# Nanobody mutations at a helix-and-strand site on a PLD domain

The site posed a mixed chemical problem: hydrophobic side chains lay among charged and polar ones, across helices and neighbouring strands. A binder had to cover the nonpolar surface while accommodating the polar groups beside it.

The target was a PLD phosphodiesterase domain-containing protein from Chitinophagia, and the binder was a nanobody. All structures and binding outcomes here were computed, and none came from an assay.

Target sequence: MAEPNQKKSHKYSPCNKVKLVRGGREYFDMLLLLINNAKESIHLQSYIYSDDETGCLIADALQAAVKRNVQVYLLADGYASQALSKEFIDGLNDAGINFKFFEPFYKSKYFYFGRRMHHKVFVADASYVLVGGINITNRYNDMPGQPAWLDFALYAEGEIAKQLCILCWKTWNDFATNMSITP

Starting nanobody: QVQLVESGGGSAQPGGSLRLSCAVSGSIRLPLSMGWFRQAPGKQRELVARIYFAYGTANYADSVKGRFTISRDNGWNTVYLQSNSLKPEDSAVYYCNVETIKSFFDPEEEYWGQGTQVTVSS

Predicted starting complex, target first:
């Protein structure tokens, strides 16, 4: 027996807090602080993940989280992040980071034709969220002599964090593949 | 309640070394930076070194670059200042400083220690 598909008085929660976050240093400062303070779980889903200075910085923070017994799930788009080396990916897995590629073409090409994982979502402890257009690569970070490309994300707390955590798990379970010798 | 307690100060000869420590007690939810400032008699308090938690990078006053090194423990409960090649000009009261926030929706908070004296004889 199906429950009503809408509870009219409870569709929107007044408990969500939201803050606009500028790309570059502001975004990565906040991301690193959230990773460094995570206690239970991290989902990081990124369209582009590069093994440049920025990607290595975030990977190091994620590895430190694993040493604190935080469960870490890293999902990168299989096409946009295909330049990641096997060595880099093996290093993530050896450190205890659960890494997978988003690969929709292995599920059903008719339903998922042309579909890519364009979202960029970070969820810590099902409670703290960064969502927006910032990729894990030097182009989106403030580098010496080269300011980040202008973009924005939202930082959020509240019911939306639980919802985004559920969506991160759905993407992970439904569209992700292991990093074997055949990506 | 956050409290900062400095130790490791004292007397040194020119060219000597001292290692300052700052023990942080109380609950810090979101640390932003930890650092050392110093104040000589009749002078303004000045930054010596600061380490930022997000990137792990350190910033130094020009007068101490290459001689002083700031570091922290893995638990973020102690910050250190290794002070090498000491000069009489380094004589001052050294203060530990921590910047933190309770959440990303709250203003930054700043905490100071009581200070520890460093005296470098001539």
């Amino acid at each position: 027996m199906a429950e009503p598909n809408q509870k009219k008085s409870h569709k929107y929660s007044p408990c969500n807090k939201v803050k606009l976050v500028r790309g570059g240093r502001e975004y990565f400062d906040m991301l690193l602080l959230l990773i460094n303070n995570a206690k239970e779980s991290i989902h990081l889903q990124s369209y582009i993940y590069s093994d440049d200075e920025t990607g290595c910085l975030i990977a190091d923070a994620l590895q430190a989280a694993v040493k604190r017994n935080v469960q870490v799930y890293l999902l990168a788009d299989g096409y946009a992040s295909q330049a990641l080396s096997k060595e880099f990916i093996d290093g993530l897995n050896d450190a205890g980071i659960n890494f997978k590629f988003f690969e929709p073409f292995y599920k059903s090409k008719y339903f998922y034709f042309g579909r890519r994982m364009h979202h960029k979502v970070f969820v810590a402890d099902a409670s703290y969220v960064l969502v927006g257009g910032i990729n894990i690569t030097n182009r989106y970070n403030d580098m010496p002599g080269q300011p980040a490309w202008l973009d924005f994300a939202l930082y959020a707390e509240g019911e939306i964090a639980k919802q985004l955590c559920i969506l991160c798990w759905k993407t992970w379970n439904d569209f992700a593949t292991n990093m074997s010798i055949t990506p | 309640q956050v409290q900062l307690v400095e130790s490791g100060g004292g007397s040194a000869q020119p060219g000597g070394s001292l290692r300052l420590s700052c023990a942080v007690s109380g609950s810090i939810r979101l640390p932003l930076s930890m650092g050392w400032f110093r104040q000589a008699p009749g002078k303004q308090r000045e930054l010596v070194a600061r380490i930022y938690f997000a990137y792990g990078t350190a910033n130094y006053a020009d007068s101490v670059k290459g001689r002083f090194t700031i570091s922290r423990d893995n638990g973020w409960n102690t910050v250190y200042l290794q002070s090498n090649s000491l000069k009489p000009e380094d004589s001052a009261v050294y203060y530990c400083n921590v910047e933190t926030i309770k959440s990303f929706f709250d203003p930054e908070e700043e905490y100071w220690g009581q200070g520890t004296q460093v005296t470098v004889s001539s």

Numbering ran sequentially along each chain, with no antibody scheme. Each candidate carried one binder mutation and was compared with the template, the best design up to that point.

## Y55→R

Introducing Y55→R in CDR2 improved predicted binding. Tyrosine had packed against target R25, D29, L32 and L57. Arginine gave up L57 but formed a salt bridge with D29, and the backbone of binder A54 gained a hydrogen bond to target N36. These gains apparently outweighed the nearby positive charge of R25. The candidate became the template.

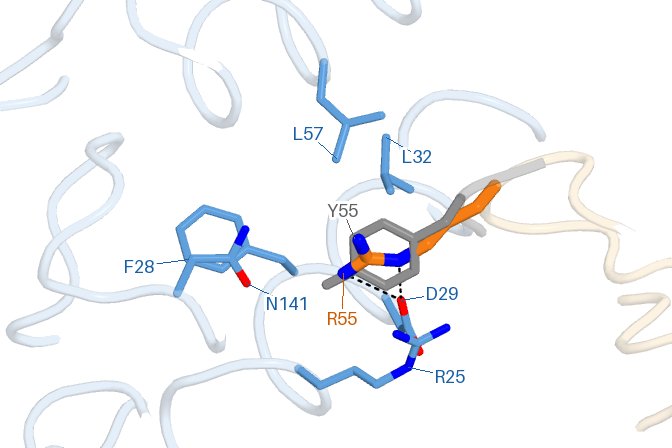
Y55→R near target R25, D29, L32 and L57, with the old side chain gray, the new one orange and target residues blue. Here and below, any dashes link polar atoms that lie close in one sampled model; the text goes by what most predictions agree on, which may be fewer bonds.

## F104→E

With F104→E in CDR3, predicted affinity fell sharply. Phenylalanine had lain against target M30, L33, L34 and Y155, its backbone hydrogen-bonded to K19. The glutamate candidate could not be placed reliably, so its contacts were unknown, although a carboxylate seemed ill suited to so hydrophobic a patch.

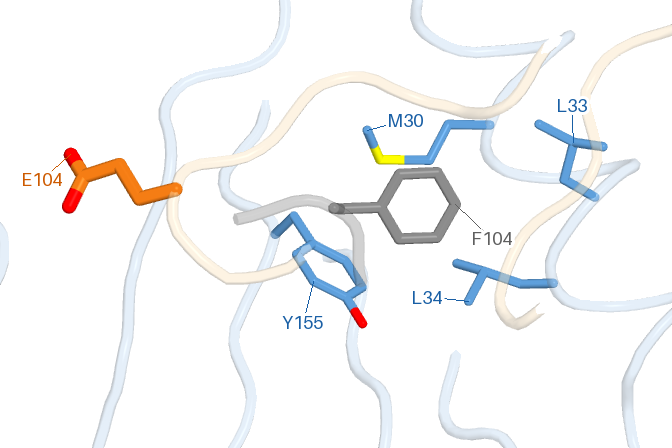
F104→E, laid onto the earlier pose, beside target M30, L33, L34 and Y155.

## L30→I

Once L30→I was introduced in CDR1, the binder was predicted to bind more tightly. Leucine had packed on target N37, which the β-branched isoleucine only grazed. Binder L32 gained packing on target L33, while binder R29 lost a hydrogen bond to target Y128. The benefit may have come indirectly, from how the loop settled. I30 was carried forward.

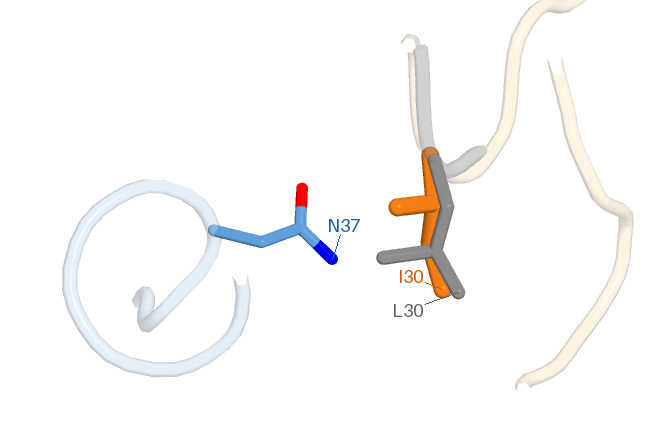
L30→I beside target N37.

## F104→L

F104→L gave a large loss in computed affinity. Leucine kept the backbone bond to target K19 and the packing on M30, L34 and Y155, but no longer reached L33, which binder I30 now touched. Hydrophobicity alone was apparently insufficient, and the breadth of the ring probably mattered.

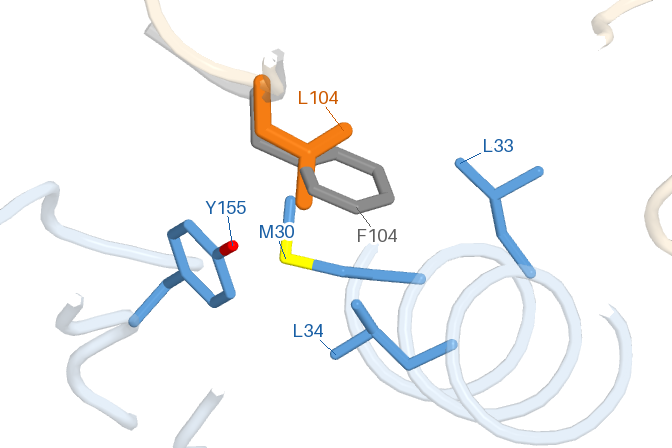
F104→L among target M30, L33, L34 and Y155.

## R55→Y

Bearing the reversion R55→Y, the binder was predicted to bind far less strongly. Tyrosine hydrogen-bonded to target D29 and packed on D29, L32 and L57, but the salt bridge disappeared, as did the bond from binder A54 to target N36. A neutral donor seemed a poor substitute for a cation.

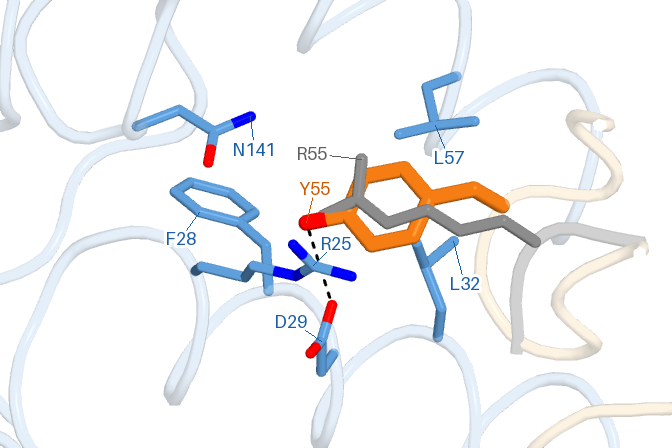
R55→Y near target R25, D29, L32 and L57.

## F104→K

Introducing F104→K brought a steep decline in predicted binding. The pose shifted, and lysine left the hydrophobic patch, making only a backbone hydrogen bond to target E157. Binder I30 gained packing on target L33, N37 and Y128, but binder A54 lost target L33, and F105 lost K17 and V18. The ring had probably helped position the whole binder.

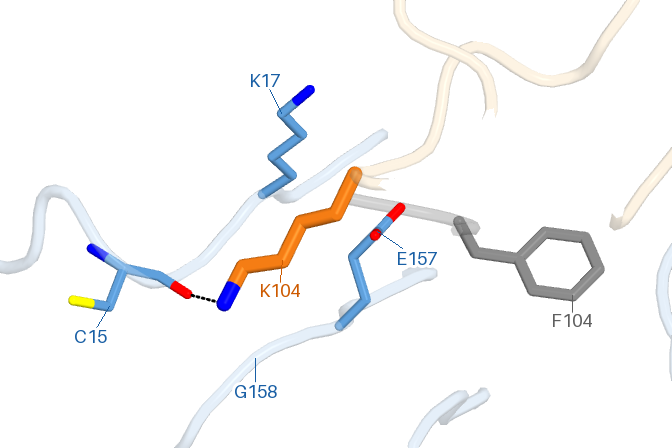
F104→K near target K17 and E157, with the old binder laid onto the new pose.

## A54→G

With A54→G in CDR2, modelled affinity fell. Glycine preserved the backbone bond to target N36 but lost alanine's packing on D29 and L33. Even a methyl group appeared to fill useful space against the helix.

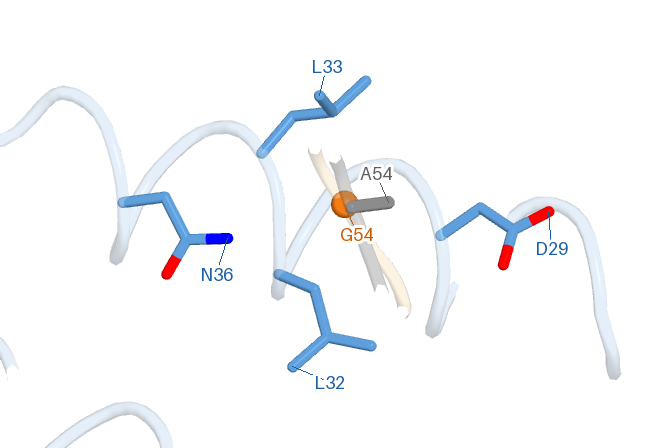
A54→G beside target D29, L32, L33 and N36.

## F105→V

Once F105→V was made in CDR3, the binder was expected to bind more loosely. Phenylalanine had spanned target K17, V18, K19, Y155 and E157, whereas valine touched only K17. Binder R29 regained its bond to target Y128, but valine seemed too short to cover the strands.

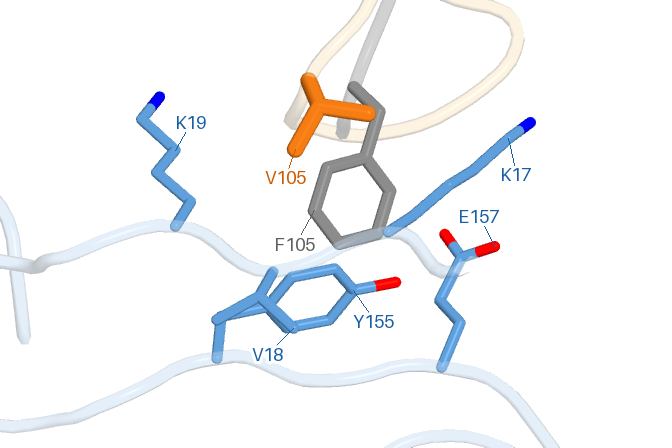
F105→V against target K17, V18, K19, Y155 and E157.

## F104→D

F104→D gave a loss in predicted affinity. In a shifted pose, aspartate abandoned the hydrophobic patch, packed on target K19 and hydrogen-bonded to the backbones of V18 and L20. Binder R29 formed a salt bridge with target E157, while binder L32, F53 and F105 each lost packing. The new polar contacts may have softened the loss, though it remained unclear why aspartate fared better than leucine.

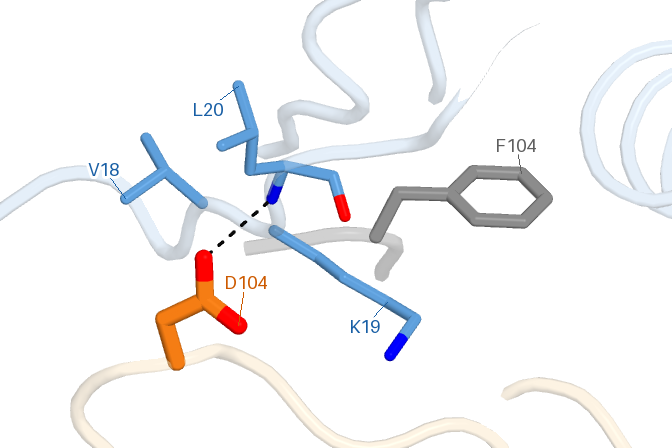
F104→D near target V18, K19 and L20, with the old binder laid onto the new pose.

## F104→R

Bearing F104→R, the binder was predicted to bind much less strongly. Arginine found no stable contact in place of the ring's packing, and the pose moved. Binder F105 came away from target K17, K19 and Y155. New packing of binder I30 on target Y128, and of binder I101 on target Y155, evidently could not replace the aromatic pair.

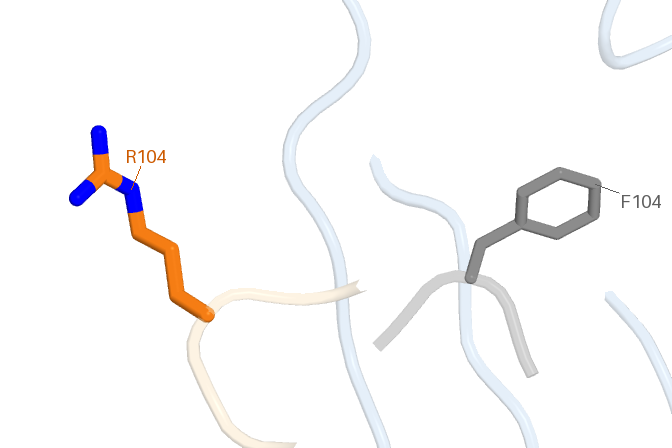
F104→R with the old binder laid onto the new pose and no target residue close enough to draw.

## F105→Y

Introducing F105→Y produced a decline in computed binding. Of phenylalanine's contacts along the target strands, tyrosine kept only E157. The added hydroxyl may have been hard to accommodate where the plain ring had sat.

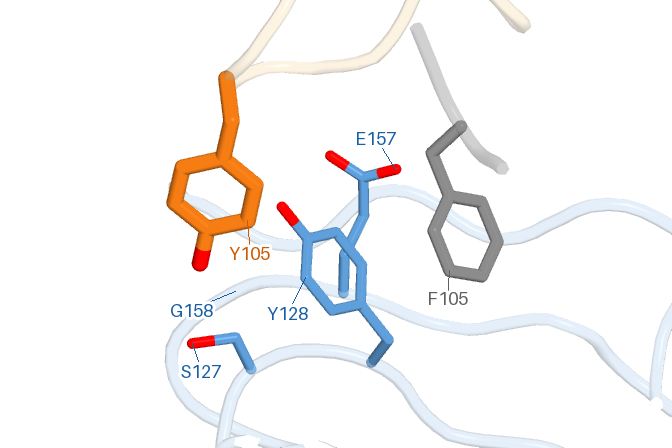
F105→Y near target Y128 and E157, with the old binder laid onto the new pose.

## F105→Q

With F105→Q, predicted affinity dropped. Glutamine traded the ring's broad packing for a hydrogen bond to the backbone of target V18, and the pose shifted. Binder R29 paired with target E157, but binder L32 and F53 lost packing and F104 lost its bond to target K19. A flexible amide seemed unable to stand in for a flat, nonpolar face.

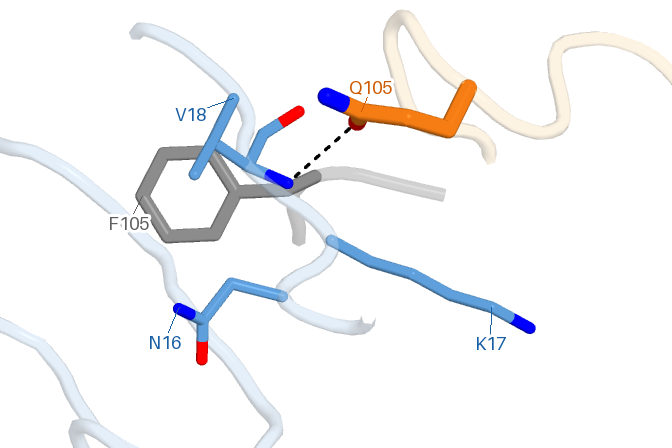
F105→Q near target N16, K17 and V18, with the old binder laid onto the new pose.

## A54→Y

Once A54→Y was introduced, the binder was predicted to bind far more loosely. Tyrosine kept the packing on target D29 and L33 and added L32, but the backbone bond to N36 was lost. Its bulk probably held the loop away from the helix.

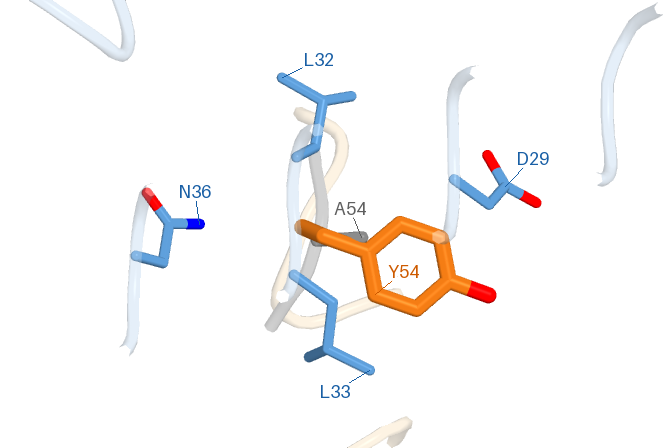
A54→Y beside target D29, L32, L33 and N36.

## S103→R

S103→R in CDR3 gave a large loss in modelled affinity. Serine had only brushed target E157, whereas arginine formed a salt bridge with it and packed on K17. The pose shifted, with binder R29 also pairing with E157 and binder I30 reaching target L33 and L34. However, binder L32 and F53 lost packing, and F104 lost its bond to target K19. The salt bridges apparently came at the expense of the existing fit.

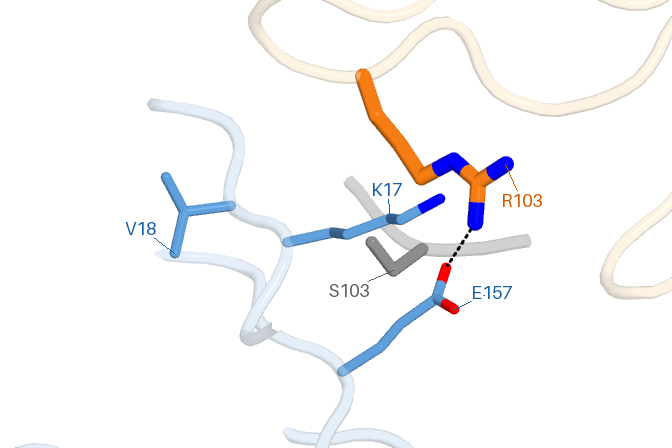
S103→R near target K17, V18 and E157, with the old binder laid onto the new pose.

## R55→G

Bearing R55→G, the binder was expected to bind far less strongly. Glycine lost the salt bridge to target D29 and the packing on R25, and scarcely reached target L32. Binder L32 also lost target L33. Relieving the charge repulsion with R25 seemed worth much less than pairing with D29.

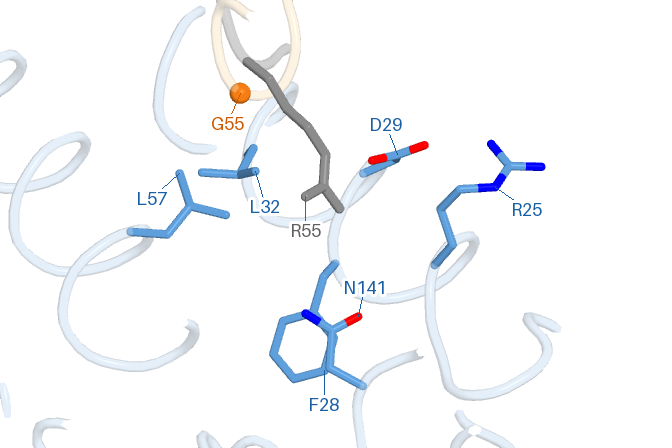
R55→G near target R25, D29 and L32.

## P31→L

Introducing P31→L in CDR1 improved predicted binding. Proline had made only glancing contact with target L33, while leucine hydrogen-bonded through its backbone to N37. Replacing proline frees a backbone NH and relaxes the loop, which may explain the gain. Binder I28 added a backbone bond to target K39, and binder W76 packed on target N36 and R68, although binder F53 lost its packing on L33 and N36. This became the template.

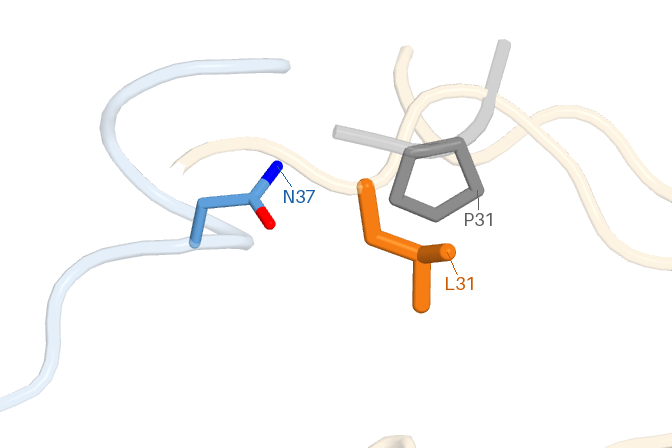
P31→L beside target N37.

## L31→D

With L31→D, computed affinity stayed about where it was. Aspartate retained the backbone bond to target N37, although binder I28 lost target K39 and binder W76 lost target N36. Similar results from such different side chains suggested that the backbone mattered most here. The template kept L31.

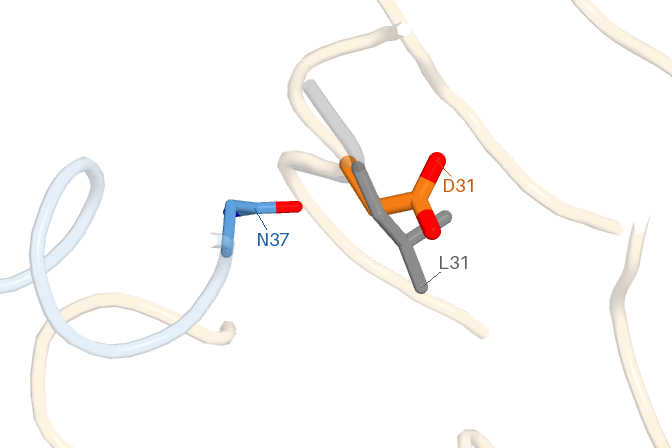
L31→D beside target N37.

## F53→V

Once F53→V was adopted in CDR2, the binder was predicted to bind more tightly. In this template, phenylalanine had contributed only a backbone bond to target N36. Valine kept that bond and packed on L33, perhaps because a compact side chain fitted closer to the helix. The gain came despite binder W76 losing target N36 and R68, and F104 losing its bond to target K19. V53 was retained.

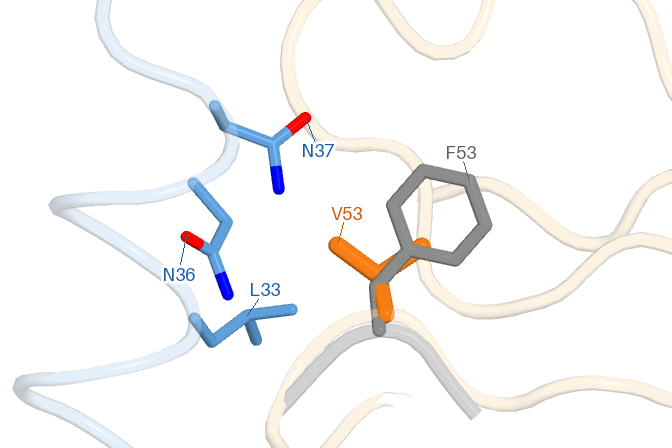
F53→V beside target L33, N36 and N37.

## The final template

The best design combined L30→I, P31→L, F53→V and Y55→R. Its predicted binding was far better than that of the start, and its interface was modelled with confidence.

Final nanobody: QVQLVESGGGSAQPGGSLRLSCAVSGSIRILLSMGWFRQAPGKQRELVARIYVARGTANYADSVKGRFTISRDNGWNTVYLQSNSLKPEDSAVYYCNVETIKSFFDPEEEYWGQGTQVTVSS

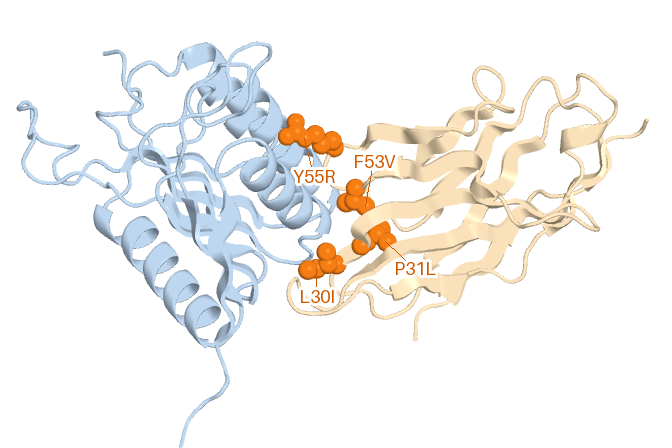
The final complex, with the target pale blue, the binder pale orange and the side chains that differ from the start as orange spheres.

## What the predictions favored

The predictions favored phenylalanine at both 104 and 105 in CDR3. Binder F104 covered target M30, L33, L34 and Y155, while F105 lay across the strands at K17, V18, K19, Y155 and E157. Every replacement tried lowered predicted affinity, even leucine at 104 and tyrosine at 105.

In CDR2, they favored arginine at 55 to pair with target D29, alongside compact, nonpolar V53 and A54, which packed on target L33 and hydrogen-bonded through their backbones to N36. In CDR1, binder I30 and L32 added to the cover of target L33, and position 31 seemed mainly to need a non-proline backbone able to bond with target N37.

The changes to avoid were charge at 104, glycine or a bulky ring at 54, loss of the arginine at 55, and arginine at 103, where a new salt bridge came with a displaced binder.